# Nanobody changes at the strand and helix of a RelE/StbE toxin

The surface covered by the binder comprised a strand near the target's N-terminus, a neighbouring helix and their adjoining loops. The target was a type II toxin-antitoxin mRNA interferase toxin of the RelE/StbE family from Candidatus Peregrinibacteria. All structures and binding effects described here were computed, and none was measured.

Target sequence: MRIRIINTLPKFDKNWDSLSKESQTRAFKTIELFRVNPLHPSLRLHRLHGHLKKYWSISVDLHIRIILRFEGDTAHFFSIGTHALYKKK

Starting nanobody: EVQLVESGGGTVQPGGSLRLSCEVSGTSKKALRTGWDRQAPGKQRELVATITSDDETFYADSVKGRFAISRDKDKNTVYLEMNNLKPEDTAVYYCDVQTPNGRSGGFEFSWGQGTQVTVSS

Predicted structure:
């Protein structure tokens, strides 16, 4: 599976702008890996639980994750940040 | 529509060098990032090198110190100089570009058809 389009939502854009440059660099590399191979082991792609079950998580590092949803070859990025950020939806 | 044309692939002996080129056309949007990925037979596609609009570069560990990515902003062209090539570098190399997704927040990614690099004795 190969992702052709990543749409970012306003919350993701705000989260991104608040990241340090170092975190943005790591997140950029994570997005590169995701685009090339969403199933890359380092991403730890997994589905969320409960009312968030339509959402998936990938890991940027030990603390930062991206919350997303798939739609064909499009991925929608909803948030980036620590675990507490994506619980709010 | 964004179009990418890779060139410069071929067959070389171990230790040899090649320079790949990728010309990006079909868009007025400024590329946020360009780069190269590759896929060897029976393997997953892997990231090789990227260069951002701020000229920051990133390399896979397997090519660091041997490969160099650069770009010519005036020609919308990105280059990959590959030195000290090894048999494990044999793959199809794809140029890719990330552009703004102007109607909604986000990015659009495009890939070329790829160029074959073969390193064999």
């Amino acid at each position: 599976m190969r992702i052709r389009i990543i749409n970012t939502l306003p919350k993701f854009d705000k989260n991104w702008d608040s990241l340090s440059k170092e975190s943005q660099t790591r997140a950029f590399k994570t997005i590169e890996l995701f685009r090339v191979n969403p199933l890359h082991p380092s991403l730890r792609l997994h589905r969320l639980h409960g009312h968030l079950k339509k959402y998936w998580s990938i890991s940027v590092d030990l603390h930062i994750r991206i919350i997303l949803r798939f739609e064909g070859d499009t991925a929608h990025f909803f948030s980036i940040g620590t675990h507490a950020l994506y619980k709010k939806k | 529509e964004v179009q990418l044309v890779e060139s410069g692939g071929g067959t070389v002996q171990p230790g040899g060098s090649l320079r790949l080129s990728c010309e990006v056309s079909g868009t007025s949007k400024k590329a946020l990032r360009t780069g190269w990925d590759r896929q060897a037979p029976g393997k997953q596609r892997e990231l090789v090198a990227t260069i951002t609009s701020d000229d920051e570069t990133f390399y896979a560990d397997s090519v660091k110190g041997r490969f160099a990515i650069s770009r010519d902003k005036d020609k919308n062209t990105v280059y990959l100089e590959m030195n000290n090539l090894k048999p494990e570098d044999t793959a199809v190399y794809y140029c890719d570009v990330q552009t703004p997704n102007g109607r909604s927040g986000g990015f659009e990614f495009s890939w070329g058809q790829g160029t074959q690099v073969t390193v064999s004795s």

Numbering is sequential along each chain, rather than by an antibody scheme. Every change was made in the nanobody, on the running best.

## The CDR loops and the target strand

The first candidate combined R33D in CDR1, F58T in CDR2 and F107W in CDR3, and was less likely to bind, by the model. Neither it nor the start could be placed reliably on the target, so contacts offered no explanation.

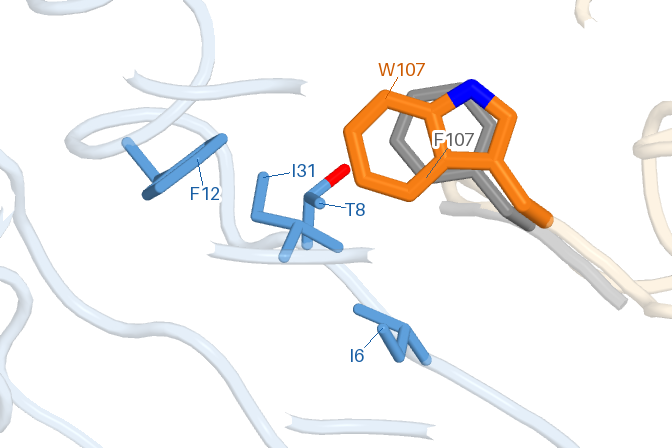
F107W near target I6, T8, F12 and I31, with the old side chain gray, the new one orange and target residues blue. Only one of the repeated predictions is pictured each time, with dashes for its possible hydrogen bonds; the text follows the consensus of the predictions, so the two can differ.

With F107Y and F109Y in CDR3, predicted binding was improved. A defined complex emerged in which Y107 and Y109 formed backbone hydrogen bonds with target I6 and R4, as paired strands do. Y109 also lay against target R4, I6 and R35. Neither added hydroxyl could be credited alone, and both changes entered the running best.

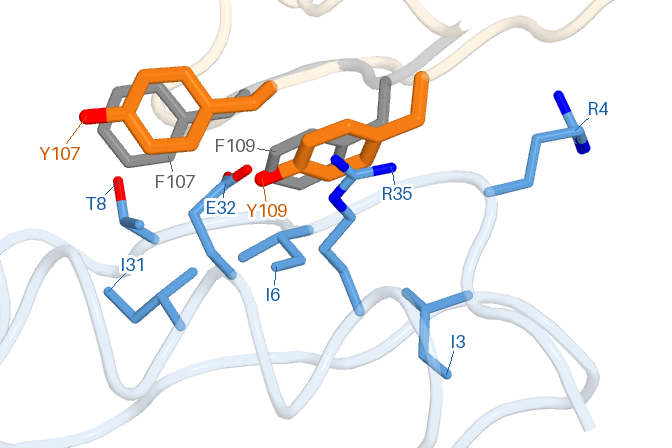
F109Y and F107Y near target R4, I6, I31 and R35.

Pairing S104G with Y109F in CDR3 made the candidate less likely to bind, by the model. Its placement became uncertain. S104 had made no lasting target contact, so either a more flexible loop or the missing tyrosine hydroxyl could have been responsible.

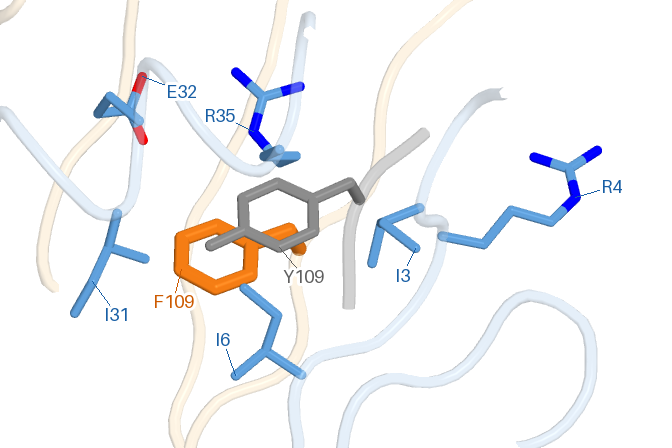
Y109F near target R4, I6 and R35.

## The helix face and the adjoining strand

T50S in CDR2 increased predicted affinity and was kept. T50 had hydrogen-bonded to target E32, whereas S50 had no persistent contact at this stage, so the contacts did not explain the gain.

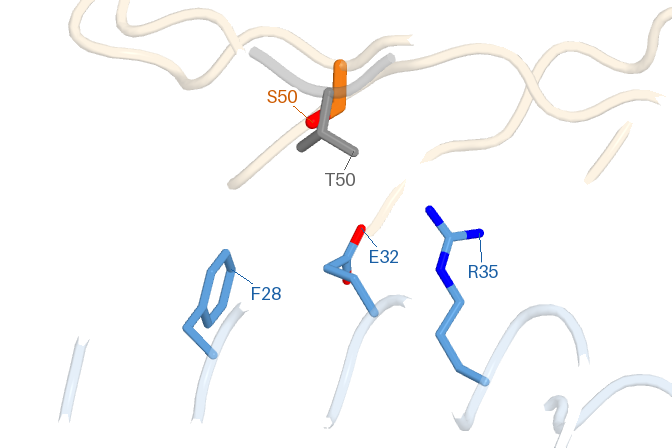
T50S near target F28, E32 and R35.

A candidate carrying Q98M, G105N and Y109S in CDR3 was predicted to bind more tightly and became the running best. Q98 had only grazed target F28 and E32, while the flexible, nonpolar M98 rested against F28 and R35. N105 retained the backbone bond to target T8 and added a hydrogen bond to D13. S109 stayed paired with target R4 and hydrogen-bonded to R35.

Elsewhere, binder L47 gained contact with target E32 and L33, and binder S50 now hydrogen-bonded to E32. Binder D37 lost its salt bridge to target R2, and binder G106 its backbone bond to T8.

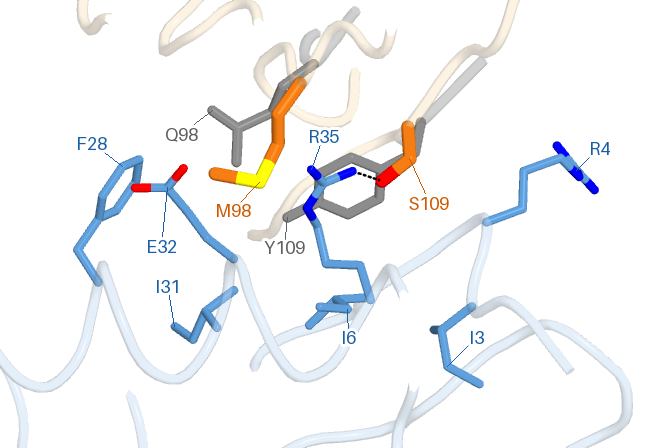
Y109S and Q98M near target R4, F28, E32 and R35.

R33L with S50T greatly reduced predicted binding. Binder R33 had lain against target F28 and formed a salt bridge with E32, despite the nearby positive charge of R35. Leucine touched E32 and R35 but could not pair charges. The binder shifted, T50 met target V36 in place of serine's bond to E32, and framework Q44 lost target N37.

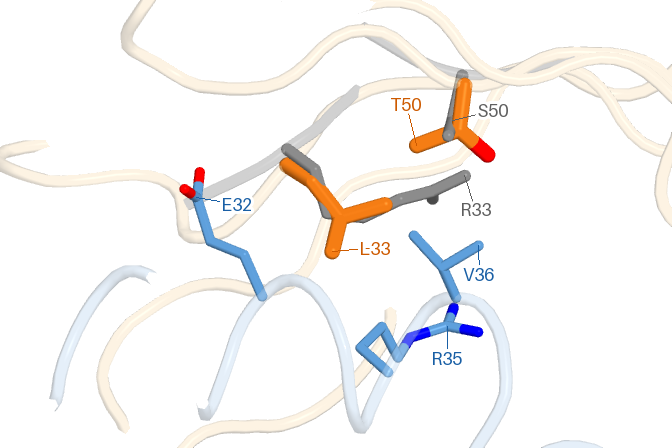
R33L and S50T near target E32, R35 and V36, with the old binder laid onto the new pose.

When R33L and S50T were joined by F58L, the candidate was far less likely to bind, by the model. F58 had only brushed target L33. No reliable placement remained, leaving the smaller side chain's own effect unresolved.

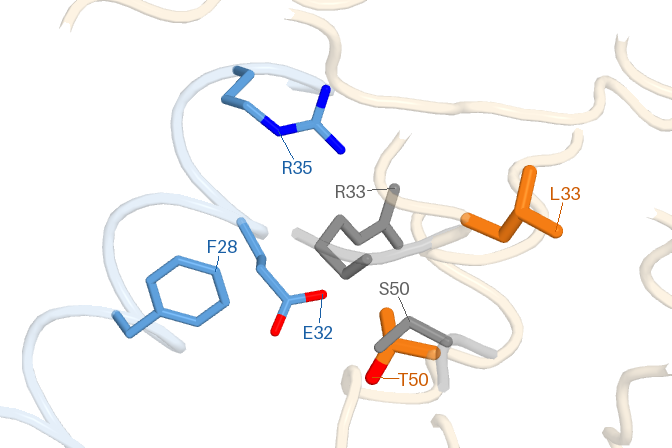
R33L and S50T near target F28, E32 and R35, with the variant laid onto the earlier design's pose.

Predicted affinity decreased sharply with R33L and G106V. The binder moved, and its L33 scarcely reached target E32. V106 skimmed target I5, I6 and N7, where glycine had lightly touched I6 and T8. The lost salt bridge and a branched side chain beside the strand were both plausible causes.

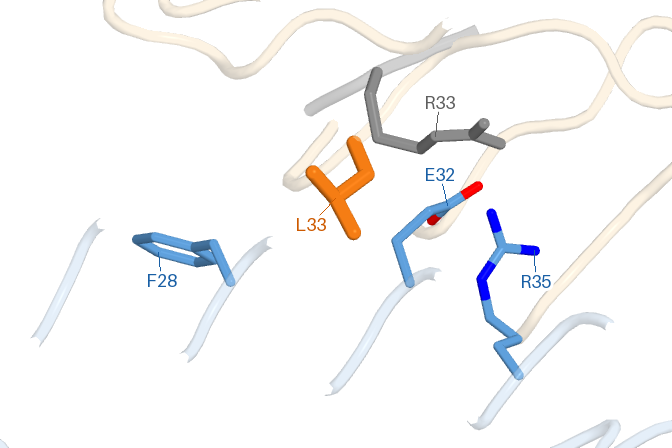
R33L near target F28, E32 and R35.

S50Q alone left the candidate far less likely to bind, by the model. Serine's hydrogen bond to target E32 gave way to an uncertain placement. Glutamine can also donate hydrogen bonds, so its length may have been the obstacle.

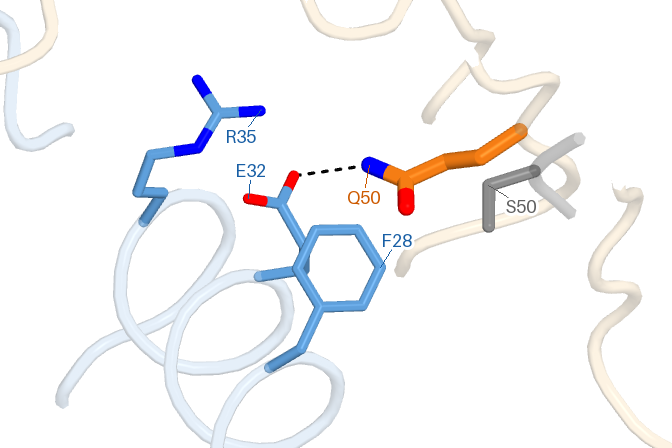
S50Q near target F28, E32 and R35.

The combination of S28T and R33L in CDR1 with S53T in CDR2 was predicted to bind much more weakly. Binder position 28 stayed clear of the target. In a shifted complex, T53 gained hydrogen bonds to target E32, but binder L33 made no stable contact. R33L was never tested alone, although its recurrence in large predicted losses suggested that arginine's pairing with E32 mattered. The running best still carried R33.

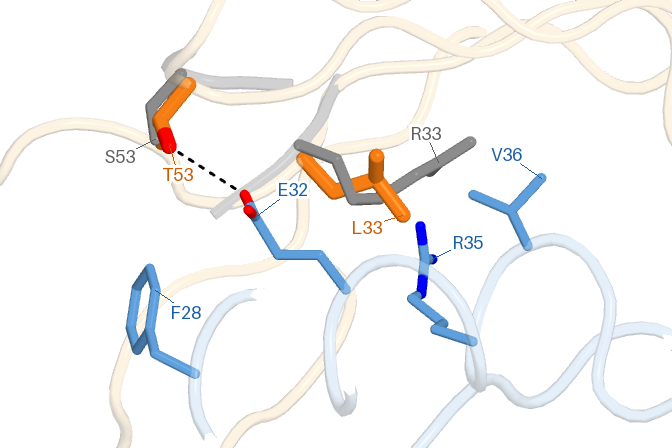
R33L and S53T near target F28, E32, R35 and V36, with the old binder laid onto the new pose.

## CDR3 along the strand and beside target R35

Predicted affinity increased with N101R, which was carried forward. Arginine preserved asparagine's hydrogen bond to target N7 and also lay against I5, probably because its long aliphatic stem could cover nonpolar surface. Binder L32 reached target F28, M98 reached I31, and G106 regained its backbone bond to T8, although Y107 left F28.

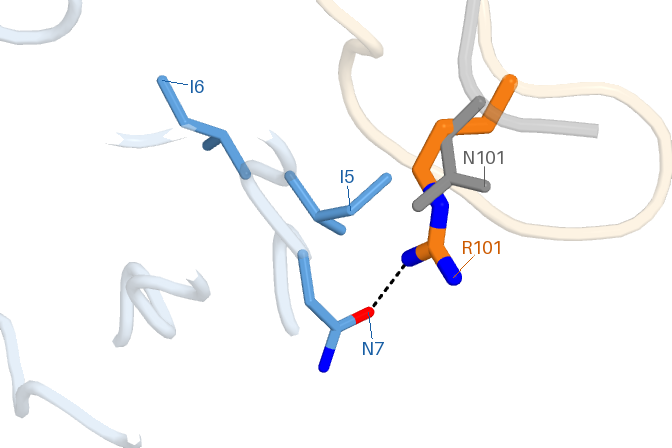
N101R near target I5, I6 and N7.

S109Y reduced predicted binding by a large margin. Tyrosine kept the backbone pairing with target R4 and lay against I6 and R35, but gave up serine's hydrogen bond to R35. Binder M98 and Y107 lost target I31, and binder L32 lost F28. A ring tolerated earlier apparently disturbed the packing once neighbouring positions had changed.

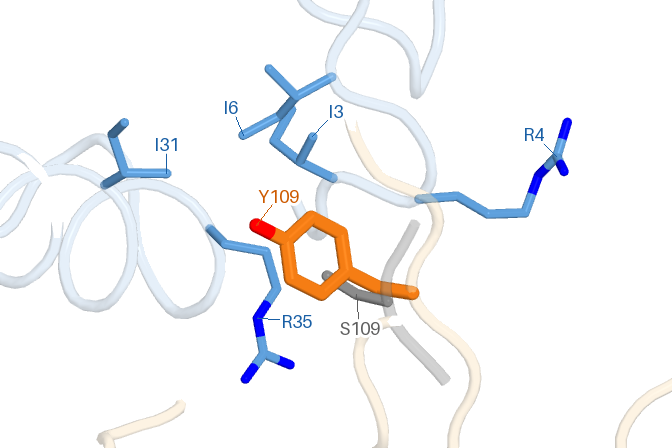
S109Y near target R4, I6, I31 and R35.

The D96S candidate was predicted to bind more weakly. Aspartate's salt bridge with target R35 became a hydrogen bond from a neutral side chain. This suggested that R35 was better served by an opposite charge, particularly with binder R33 close by.

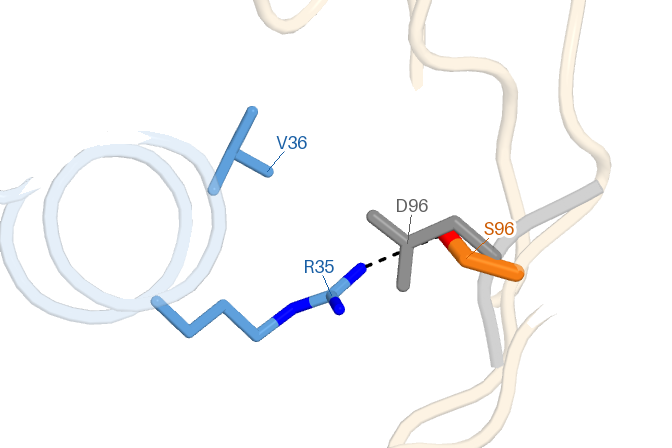
D96S near target R35 and V36.

G106P caused a large decrease in predicted affinity. Proline contacted target I5 and N7, but glycine's backbone hydrogen bond to T8 disappeared. Proline has no amide hydrogen and restricts the backbone, either of which could have impaired the fit along the strand.

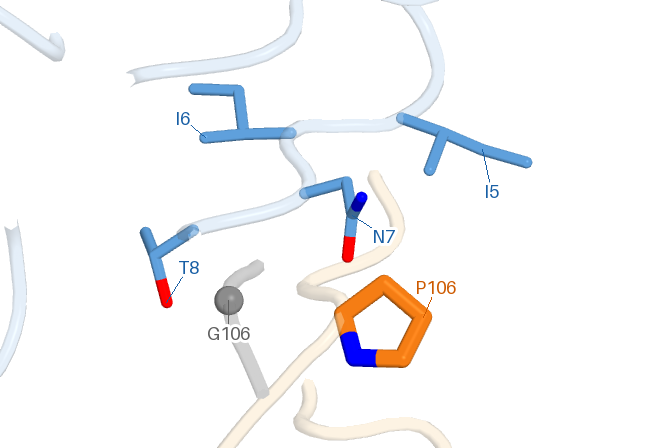
G106P near target I5, I6, N7 and T8.

With G106K, predicted binding was also much reduced. Lysine lay against target N7, the backbone bond to T8 passed to binder N105, and binder R101 lost its hydrogen bond to N7. As with proline, R101 came near the like-charged target R4. Together, the valine, proline and lysine candidates suggested little room for a side chain here.

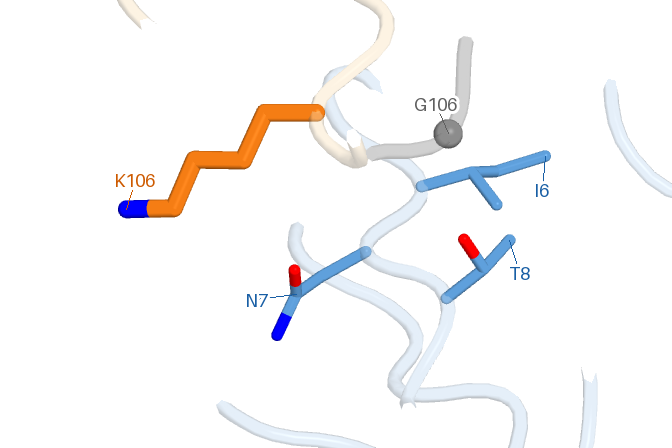
G106K near target I6, N7 and T8.

## CDR2 against the helix

S50H was predicted to bind far more weakly. Histidine made only glancing contact with target E32, where serine had hydrogen-bonded, and binder L47 lost target E32 and L33. Since serine had also fared better than threonine and glutamine, the position appeared to favor a small side chain.

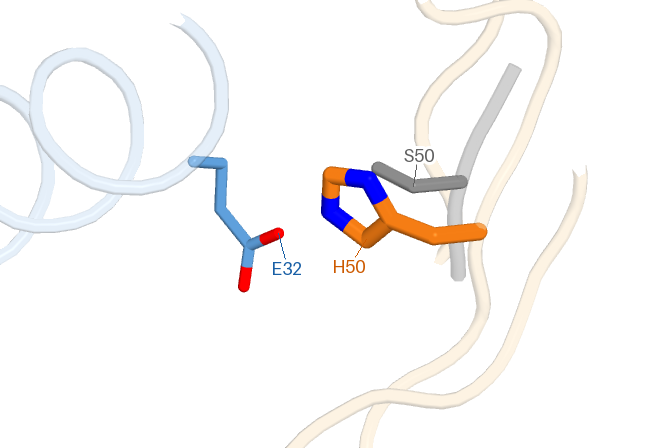
S50H near target E32.

F58I decreased predicted affinity. Phenylalanine had by now settled against target L33, whereas isoleucine contacted K29 instead. Binder L47 lost target E32, and M98 lost I31. The broad ring probably suited this nonpolar patch better than a shorter, branched side chain.

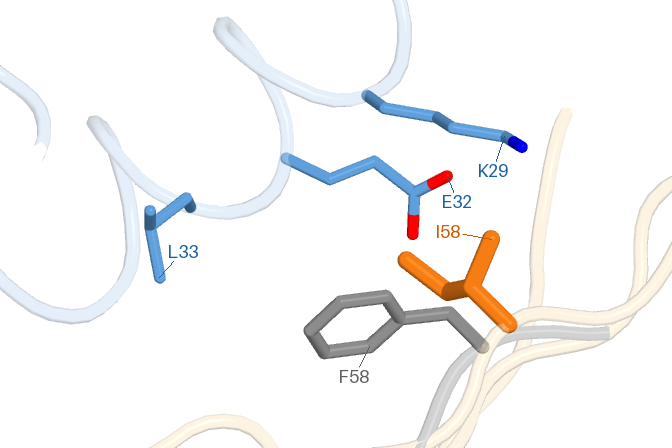
F58I near target K29, E32 and L33.

## The whole interface

The best design overall was the N101R candidate, which differed from the start by T50S, Q98M, N101R, G105N, F107Y and F109S. By the model, it was far more likely to bind than the start, and its interface was predicted with confidence.

Final nanobody: EVQLVESGGGTVQPGGSLRLSCEVSGTSKKALRTGWDRQAPGKQRELVASITSDDETFYADSVKGRFAISRDKDKNTVYLEMNNLKPEDTAVYYCDVMTPRGRSNGYESSWGQGTQVTVSS

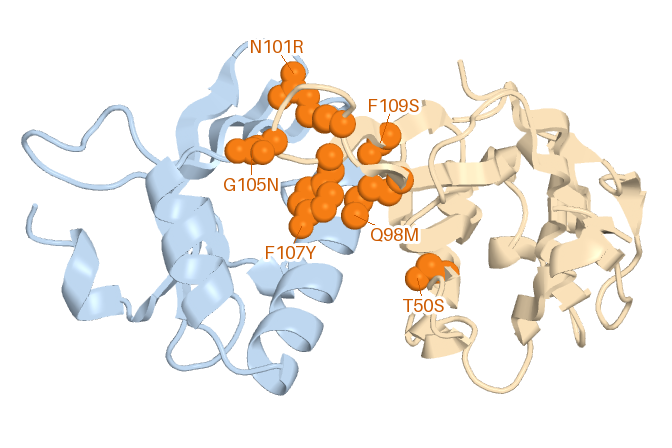
The final complex, with the target pale blue, the binder pale orange and side chains that differ from the start as orange spheres.

Along the target strand, the predictions favored a CDR3 whose backbone bonded to R4, I6 and T8 through binder S109, Y107 and G106. They preferred glycine at 106, a small hydroxyl side chain at 109 within reach of target R35, and a long side chain at 101 covering target I5 while bonding to N7. Binder N105 supplied a polar partner for target D13, though its own contribution was not isolated.

On the helix, the predictions favored complementary charges, with binder R33 facing target E32 and binder D96 facing R35, alongside a small serine at 50. Nonpolar cover came from binder M98 over target F28 and I31, F58 over L33, and framework L47 over L33 and V36. The changes to avoid, on these predictions, were removing either charge, enlarging positions 50 or 106, restoring tyrosine at 109 in this setting, and replacing the ring at 58 with a branched side chain.